Researcher: A lone tyrosine sits among the leucines and lysines of a mostly helical site on human Alsin (ALS2), the target of this antibody Fv.

Target: GYIASLHELATTERRFYSKLSDIKSQILRPLLSLENLGTTTTVQLLQEVASRFSKLCYLIGQHGASLSSFLHGVKEARSLVILKHSSLFLDSYTEYCTSITNFLVMGGFQLLAKPAIDFLNKNQELLQDLSEVNDENTQLMEILNTLFFLPIRRLHNYAKVLLKLATCFEVASPEYQKLQDSSSCYECLALHLGRK

Starting Fv: VH: EVQLVESGAEVKKPGSSVKVSCKASGGTFRDYAISWVRQAPGQGPEWMGGIIPIFDTAYYAPKFQGRVTITADDFAGTVYMELSSLRSEDTAMYYCARESYWGDYFDYWGKGTTVTVSS VL: QSVLTQPPSVSAAPGQKVTISCSGSSSNIGDNYVSWYQQLPGTAPKLLIYDNNRRPSGIPDRFSGSKSGTSATLGITGLQTGDEANYYCGTWDSSLSAGYVFGGGTKLTVL

Modelled complex:
Amino acid sequence: GYIASLHELATTERRFYSKLSDIKSQILRPLLSLENLGTTTTVQLLQEVASRFSKLCYLIGQHGASLSSFLHGVKEARSLVILKHSSLFLDSYTEYCTSITNFLVMGGFQLLAKPAIDFLNKNQELLQDLSEVNDENTQLMEILNTLFFLPIRRLHNYAKVLLKLATCFEVASPEYQKLQDSSSCYECLALHLGRK
Amino acid sequence: EVQLVESGAEVKKPGSSVKVSCKASGGTFRDYAISWVRQAPGQGPEWMGGIIPIFDTAYYAPKFQGRVTITADDFAGTVYMELSSLRSEDTAMYYCARESYWGDYFDYWGKGTTVTVSS
Amino acid sequence: QSVLTQPPSVSAAPGQKVTISCSGSSSNIGDNYVSWYQQLPGTAPKLLIYDNNRRPSGIPDRFSGSKSGTSATLGITGLQTGDEANYYCGTWDSSLSAGYVFGGGTKLTVL
């Protein structure tokens, strides 16, 4: 039912936040602290990825905390930020995905300097674990691509949960229509960003 | 370019309350953590607490827990700080500041507003 | 009285170098990233250094930061009269669930 779907959203949001937080703290921040990372253009593109990733991570963490407060009866009016403030969420996902796409089109991780590549190789087991890539023979560059495109997979999950929530209301109701419309927006964005 | 603007200076009596507002121009700040930091004359800054307007979840420094209330009007894009049971040592410049998404630091600060507590 | 301890003042001539120290504990500087803020006379603080040693866009490379153990250091080379200001370190303090803490400040005088 409705409450069960909210619990699903809250639980999976906290898990997703934990994963993004680990990527930021264990990969992005140490990587960007290296003295020689690459050409000026490559570094600027990676810095943009990190900036947009951090904003997305922050919003997801706060969304998870907000959902937990709602489910424990602490807060009432802002429990579904992905519905109420969907444009901010959709824009944040778009900005992030644009930044990673721009970085990858221009050569991506392959153009990083040796110290950066060495750091990534040294951490290959962690990267594989975080990306949930099952094939242990997967190349580092494919692992990195999978890892940094995890947010697109999350958009599909938002669309599914919003649709589940909508089925708890009458089709003619304002609640149904709002949830349906929001679900469609998240799904449409996920398909658009997935083609990139 | 983001600019943060606090409400005007206040003169208050001991035991009363003050409510200061902060509004952003030149961008959005309602999905950022907005903190209140005060600075008594000749002293270093002192973090009081903060809020993220779209989530309406306030957090407070232990020193101010129970005396400070931070709220937001997400629609108006305004953050408020109310400090109660004012004492003379609450006389200070009060700043709002925006916390960076990257780390725990303040990348934009308002001009500040003076609160004077005197009898 | 500040959680983070800074010398109250430092001074040097134009063109010279100064360092400003910030001493804390494992729960703040030790475990967390350090930032530095510049406060010119009559103005609000301005971010100068973040993540221990990183400069925001627009901050010249004569400003530098470092961290070792529970201490952080701000370095300023090629001193200019416009650098005359109060400088504050800041960091998160996890031991108290207390949030953000600042140093008491260091007044830099350029003679």
């Amino acid at each position: 039912g409705y409450i069960a779907s909210l619990h699903e959203l809250a639980t999976t949001e906290r898990r997703f936040y934990s994963k993004l937080s680990d990527i930021k703290s264990q990969i992005l921040r140490p990587l960007l602290s290296l003295e020689n990372l690459g050409t000026t253009t490559t570094v600027q593109l990676l810095q943009e990825v990190a900036s947009r990733f951090s904003k997305l991570c922050y919003l997801i963490g706060q969304h998870g905390a907000s959902l937990s407060s709602f489910l424990h009866g602490v807060k009432e009016a802002r429990s579904l930020v992905i519905l109420k403030h969907s444009s901010l969420f959709l824009d944040s996902y778009t900005e992030y995905c644009t930044s990673i796409t721009n970085f990858l089109v221009m050569g991506g991780f392959q153009l990083l300097a040796k110290p950066a590549i060495d750091f990534l190789n040294k951490n290959q087991e962690l990267l594989q674990d975080l990306s949930e890539v099952n094939d242990e023979n997967t190349q580092l560059m494919e692992i990195l691509n999978t890892l940094f495109f995890l947010p697109i997979r999350r958009l599909h999950n938002y669309a599914k949960v919003l649709l589940k929530l909508a089925t708890c209301f009458e089709v003619a109701s304002p609640e149904y229509q709002k949830l349906q419309d929001s679900s469609s927006c998240y799904e449409c964005l996920a398909l658009h960003l997935g083609r990139k | 370019e983001v600019q943060l603007v606090e409400s005007g200076a206040e003169v208050k009596k001991p035991g009363s309350s003050v409510k200061v507002s902060c509004k952003a121009s030149g961008g959005t700040f309602r999905d950022y953590a907005i903190s209140w930091v005060r600075q008594a004359p000749g002293q270093g800054p002192e973090w009081m607490g903060g809020i993220i307007p779209i989530f309406d979840t306030a957090y407070y420094a232990p020193k101010f827990q129970g005396r400070v209330t931070i709220t937001a009007d997400d629609f108006a894009g305004t953050v408020y700080m109310e400090l109660s049971s004012l004492r003379s040592e609450d006389t200070a410049m009060y700043y709002c500041a925006r916390e960076s998404y990257w780390g725990d630091y303040f990348d934009y600060w308002g001009k500040g507003t003076t609160v004077t507590v005197s009898s | 009285q500040s959680v983070l301890t800074q010398p109250p003042s430092v001074s040097a001539a134009p063109g010279q170098k100064v360092t400003i120290s910030c001493s804390g504990s494992s729960s703040n500087i030790g475990d967390n990233y350090v930032s530095w803020y510049q406060q010119l006379p009559g103005t609000a603080p301005k971010l100068l250094i973040y993540d221990n040693n990183r400069r925001p866009s627009g901050i010249p490379d004569r400003f530098s930061g470092s961290k070792s153990g529970t201490s952080a250091t701000l370095g300023i080379t090629g001193l200019q009269t416009g650098d005359e200001a109060n400088y504050y370190c800041g960091t998160w303090d996890s031991s108290l669930s207390a949030g953000y803490v600042f140093g008491g400040g260091t007044k830099l005088t350029v003679l």

Modeller: All structures and binding effects here are computed, and none is measured. H: and L: mark the antibody's heavy and light chains, each numbered sequentially, and unprefixed residues belong to Alsin.

Researcher: What does L:Asp51Trp in CDR-L2 do?

Modeller: It is predicted to be harmless but no help, so the starting design remains the template. Neither has a reliable binding orientation from which to read contacts.

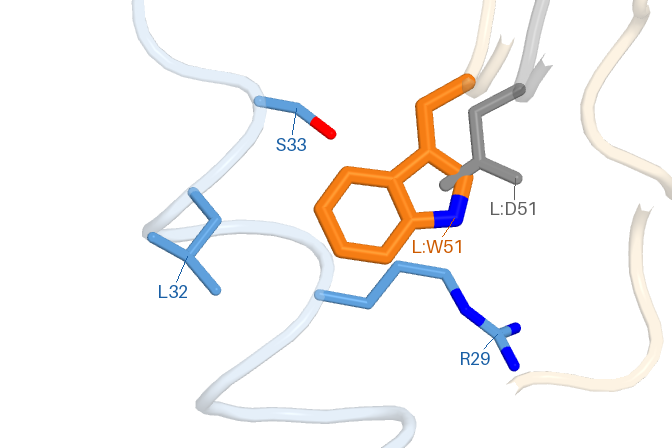
L:Asp51Trp near Arg29, Leu32 and Ser33, with the old side chain gray, the new one orange and target residues blue. Dashes in these pictures mark polar contacts in a single prediction; a bond that most other predictions lack is treated as absent in the text.

Researcher: And H:Phe55Gln in CDR-H2?

Modeller: The predicted effect is probably negative, and the template stays. An aromatic ring becomes a polar amide, but the docking remains too uncertain to explain the result.

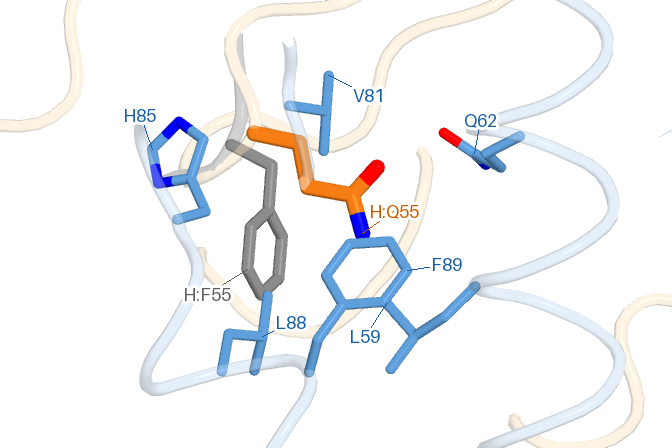
H:Phe55Gln near Leu59, Gln62 and Val81, with the old binder overlaid on the new pose.

Researcher: What about H:Arg30Ser in CDR-H1 with H:Tyr59Lys in CDR-H2?

Modeller: Computed binding goes up sharply, and this variant becomes the template. The Fv now adopts a well-defined orientation. Neither new residue touches Alsin consistently, so their contacts don't explain the gain or single out either mutation.

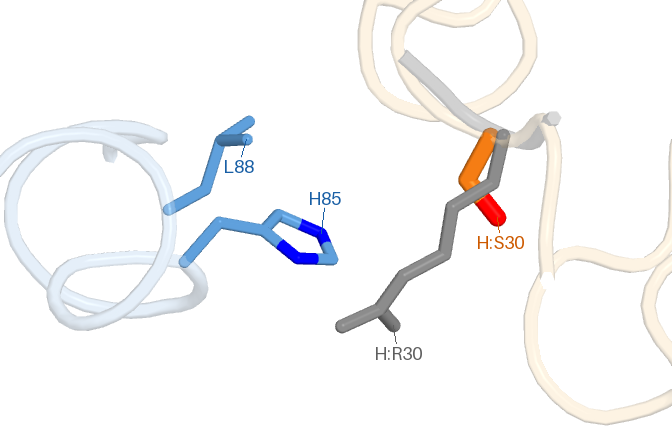
H:Arg30Ser near His85 and Leu88.

Researcher: How does H:Trp102Glu in CDR-H3 fare?

Modeller: It is predicted to weaken binding and is dropped. The tryptophan lies against Lys24, Leu28, Arg29, Leu32, Ala50 and Ser54, and its backbone hydrogen-bonds to Lys24. Glutamate only touches Arg29 and hydrogen-bonds to Ser54, while neighbouring H:Tyr101 loses its backbone bonds to Lys24 and Ser54. A new salt bridge from H:Asp104 to Arg29 apparently cannot replace a broad ring covering the leucines.

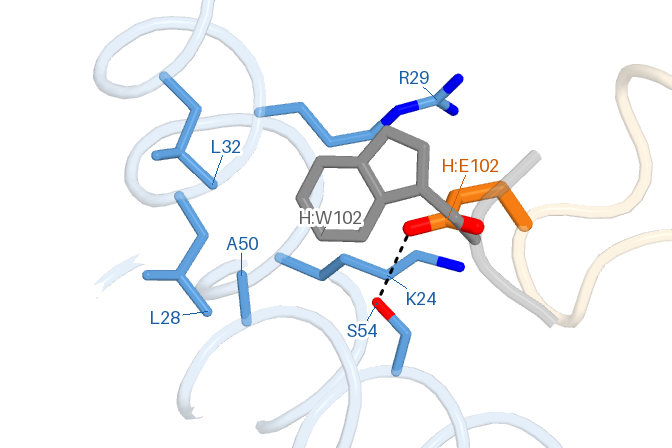
H:Trp102Glu among Lys24, Leu28, Arg29, Leu32, Ala50 and Ser54.

Researcher: Suppose H:Gly50Tyr and H:Lys59Glu in CDR-H2 come with L:Arg54Lys in CDR-L2.

Modeller: That is expected to reduce affinity greatly, so the template stands. L:Arg54 rests against Leu32, whereas the lysine touches Ser33 and hydrogen-bonds to the backbone of Leu32 and Leu34. H:Tyr101 loses its bond to Ser54. Neither mutated heavy-chain position contacts Alsin steadily, so any harm from the added bulk or reversed charge is presumably indirect.

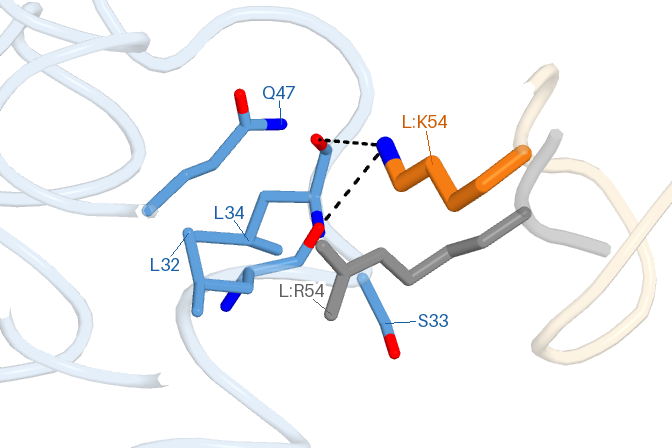
L:Arg54Lys near Leu32, Ser33, Leu34 and Gln47.

Researcher: And L:Arg54Lys paired with H:Ser30Arg?

Modeller: The predicted effect is slightly positive, and both enter the template. Unlike serine, the restored H:Arg30 hydrogen-bonds to His85 and lies against Leu88. H:Ile54 also gains contact with Leu88, and framework residue H:Asp74 with His85. L:Lys54 bonds to the Leu32 backbone, although CDR-H3 loses contacts with Ser54. Either mutation could supply the small gain.

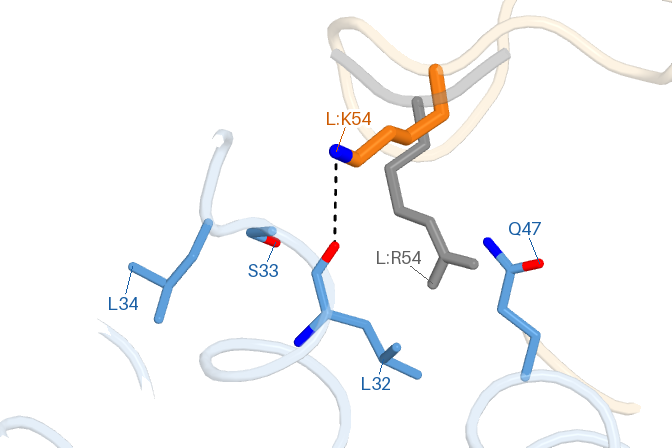
L:Arg54Lys beside Leu32, Ser33 and Leu34.

Researcher: What of H:Arg30Ser with H:Phe106Met and H:Tyr108Val in CDR-H3?

Modeller: Computed binding goes down, and none is kept. Serine gives up the arginine's hold on His85 and Leu88, and H:Asp74 loses its salt bridge to Lys84. The CDR-H3 positions have no lasting target contact before or after, though their rings may support the loop.

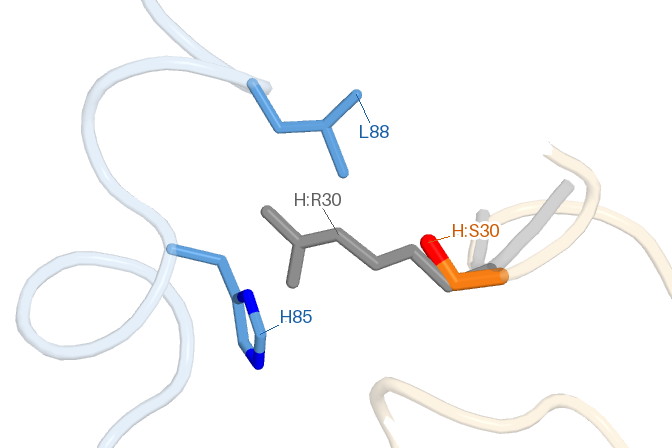
H:Arg30Ser with His85 and Leu88.

Researcher: What if H:Arg30Ser accompanies L:Lys54Trp?

Modeller: The pair is predicted to be very harmful and is discarded. The tryptophan settles against Gln47 without the lysine's bond to the Leu32 backbone. The H:Arg30 contacts and the H:Asp74 salt bridge vanish again. Loosening two separate patches may explain the size of the drop.

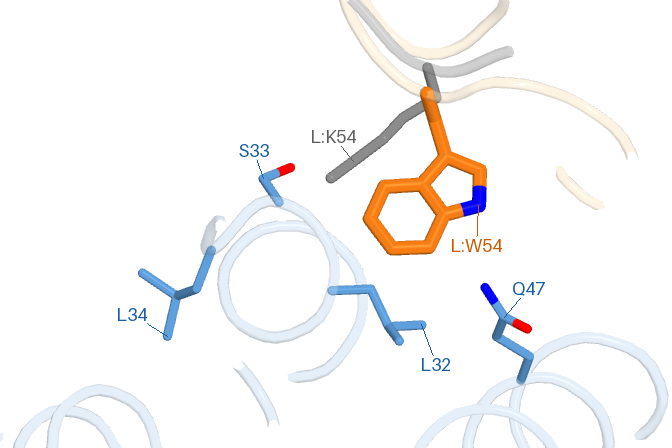
L:Lys54Trp near Leu32, Ser33, Leu34 and Gln47.

Researcher: And H:Arg30Ser with L:Ser35His in CDR-L1?

Modeller: This variant is expected to reduce affinity, leaving the template unchanged. Neither L:Ser35 nor the histidine engages Alsin steadily. The arginine's contacts go, and H:Asp74 again loses its bridge to Lys84 and its packing against His85, which suggests that H:Arg30 helps seat the nearby framework.

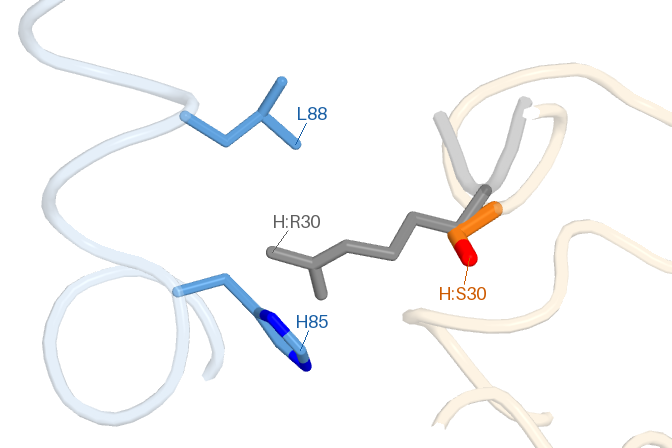
H:Arg30Ser beside His85 and Leu88.

Researcher: How about H:Arg30Asn with H:Ala33Ser, both in CDR-H1?

Modeller: The predicted effect is negative, so neither carries forward. H:Ala33 only grazes Tyr58, as does serine. Asparagine loses the contacts with His85 and Leu88, and H:Ile54 also parts from Leu88. Although it can form hydrogen bonds, asparagine probably lacks the arginine's reach.

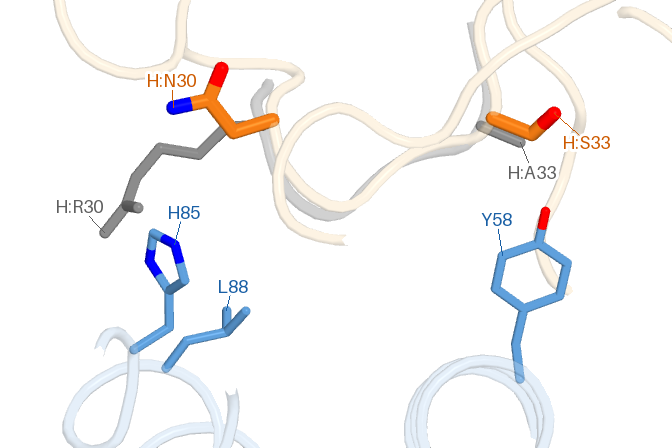
H:Arg30Asn and H:Ala33Ser with Tyr58, His85 and Leu88.

Researcher: What happens with H:Asp56Gly in CDR-H2 plus L:Lys54Arg?

Modeller: Together they are predicted to strengthen binding, and this variant becomes the template. H:Asp56 only brushes Lys75, and glycine makes no stable contact. L:Arg54 keeps the bond to the Leu32 backbone, while H:Tyr101 regains its backbone bond to Ser54. Glycine might let CDR-H2 turn more comfortably, but the two contributions can't be separated.

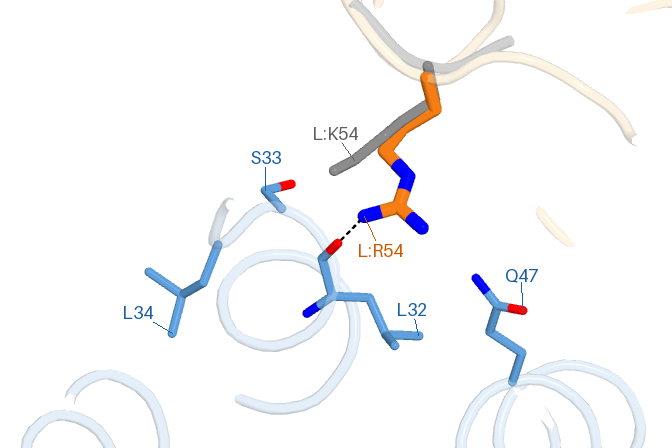
L:Lys54Arg near Leu32, Ser33, Leu34 and Gln47.

Researcher: What does H:Ile54Ser in CDR-H2 do?

Modeller: Computed binding goes down steeply, so isoleucine stays. It nestles against Val81, His85 and Leu88, and with serine the Fv no longer has a dependable orientation. A small polar side chain probably cannot cover this largely hydrophobic patch.

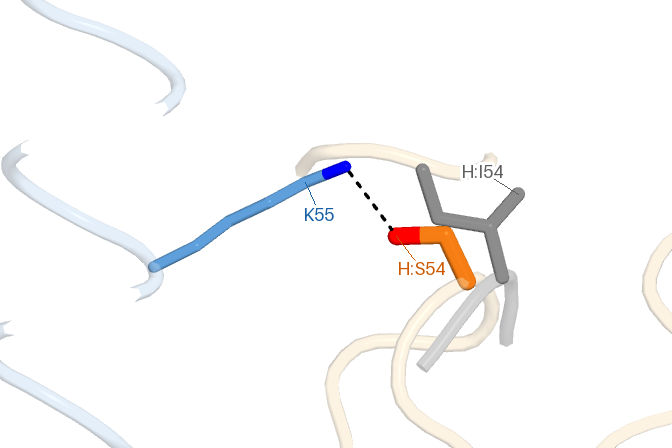
H:Ile54Ser with Lys55, the old binder overlaid on the new pose.

Researcher: And H:Asp31Leu in CDR-H1?

Modeller: It is predicted to weaken binding greatly and isn't kept. Aspartate forms a salt bridge with Lys55 and touches Leu88. Leucine spreads across Lys55, Tyr58, Leu59 and Leu88 but cannot pair with the charge, and H:Arg30 loses His85 and Leu88. The charge pair and its neighbouring contacts seem to matter more than extra hydrophobic surface.

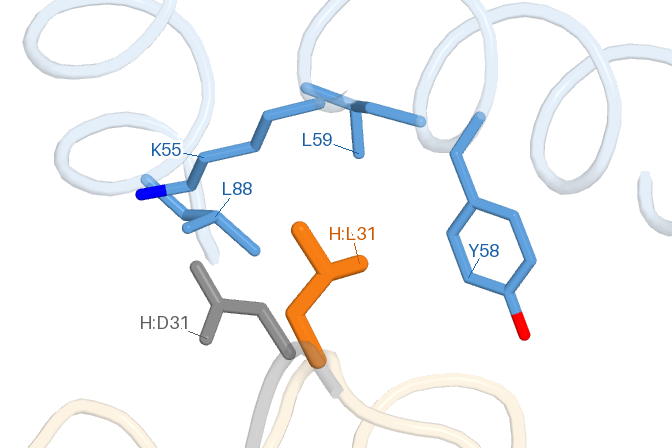
H:Asp31Leu among Lys55, Tyr58, Leu59 and Leu88.

Researcher: What about H:Ile54Leu, H:Lys59Arg and L:Arg54Lys together?

Modeller: They are predicted to be very harmful, and the template holds. Each mutation preserves its chemical class, yet the docking becomes uncertain, leaving no new contacts to interpret. An earlier template accommodates L:Lys54, so suspicion falls on the heavy chain. Leucine's different branching may fit Val81, His85 and Leu88 poorly, but H:Lys59Arg could also be responsible.

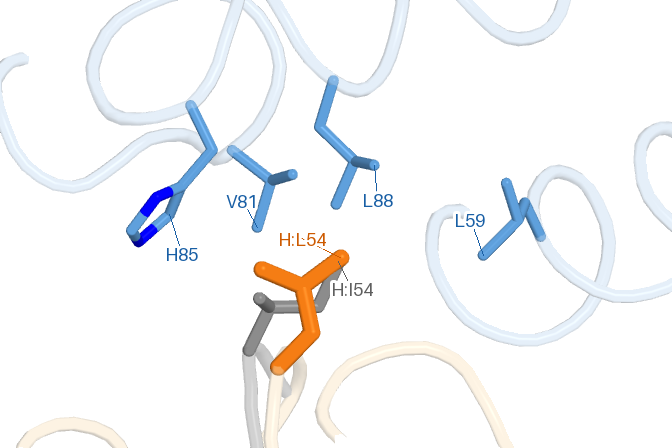
H:Ile54Leu near Leu59, Val81, His85 and Leu88.

Researcher: And L:Asp31Asn, L:Asn32Lys and L:Ser35Asn in CDR-L1?

Modeller: Computed binding is about the same, so the template is retained. None of these positions holds a contact with Alsin before or after, which may be why the shift toward positive charge matters little.

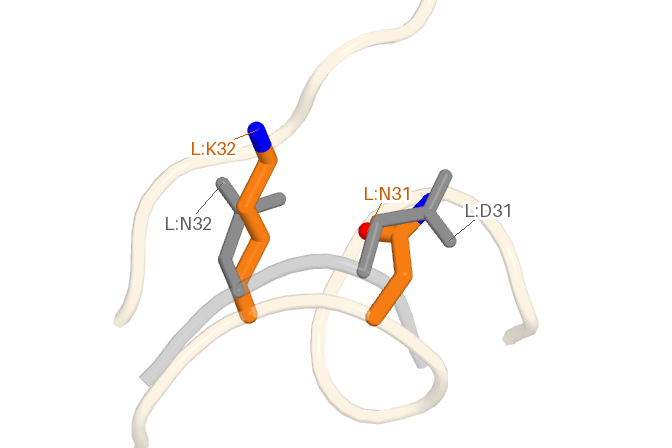
L:Asp31Asn and L:Asn32Lys, with no target residue close enough to draw.

Researcher: Which design comes out best overall?

Modeller: The template produced by H:Asp56Gly and L:Lys54Arg. After the reversions, it differs from the start only by H:Asp56Gly and H:Tyr59Lys. Together these are expected to enhance affinity greatly, with a confidently modelled interface, although neither residue contacts Alsin steadily.

Its sequence: VH: EVQLVESGAEVKKPGSSVKVSCKASGGTFRDYAISWVRQAPGQGPEWMGGIIPIFGTAKYAPKFQGRVTITADDFAGTVYMELSSLRSEDTAMYYCARESYWGDYFDYWGKGTTVTVSS VL: QSVLTQPPSVSAAPGQKVTISCSGSSSNIGDNYVSWYQQLPGTAPKLLIYDNNRRPSGIPDRFSGSKSGTSATLGITGLQTGDEANYYCGTWDSSLSAGYVFGGGTKLTVL

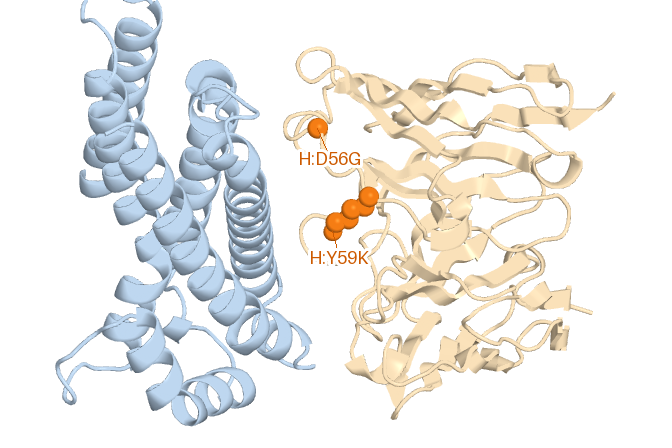
The final complex, with Alsin pale blue, the Fv pale orange and side chains that differ from the start as orange spheres.

Researcher: So what does this target want from a binder?

Modeller: The predictions favor hydrophobic anchors bordered by polar partners. Single mutations give the clearest support for a large aromatic at H:Trp102 over Leu28 and Leu32, a branched hydrophobe at H:Ile54 against Val81 and Leu88, and an acid at H:Asp31 facing Lys55. Combined mutations suggest keeping the long H:Arg30 for His85 and Leu88, and a hydrogen-bond donor such as L:Arg54 or lysine for the Leu32 backbone.

The modelled interface also sets H:Tyr101 and H:Ile52 against Tyr58, H:Phe55 against Gln62, His63 and Val81, and framework residues H:Asp74 and H:Phe75 against Lys84 and His85. Arg29 meets L:Tyr33 and forms a salt bridge with L:Asp51. These roles rest mainly on the structure.

Away from direct contact, the predictions favor keeping H:Gly56 and H:Lys59. They disfavor making the anchors polar, shortening H:Arg30, or trading the Lys55 salt bridge for more hydrophobic contact.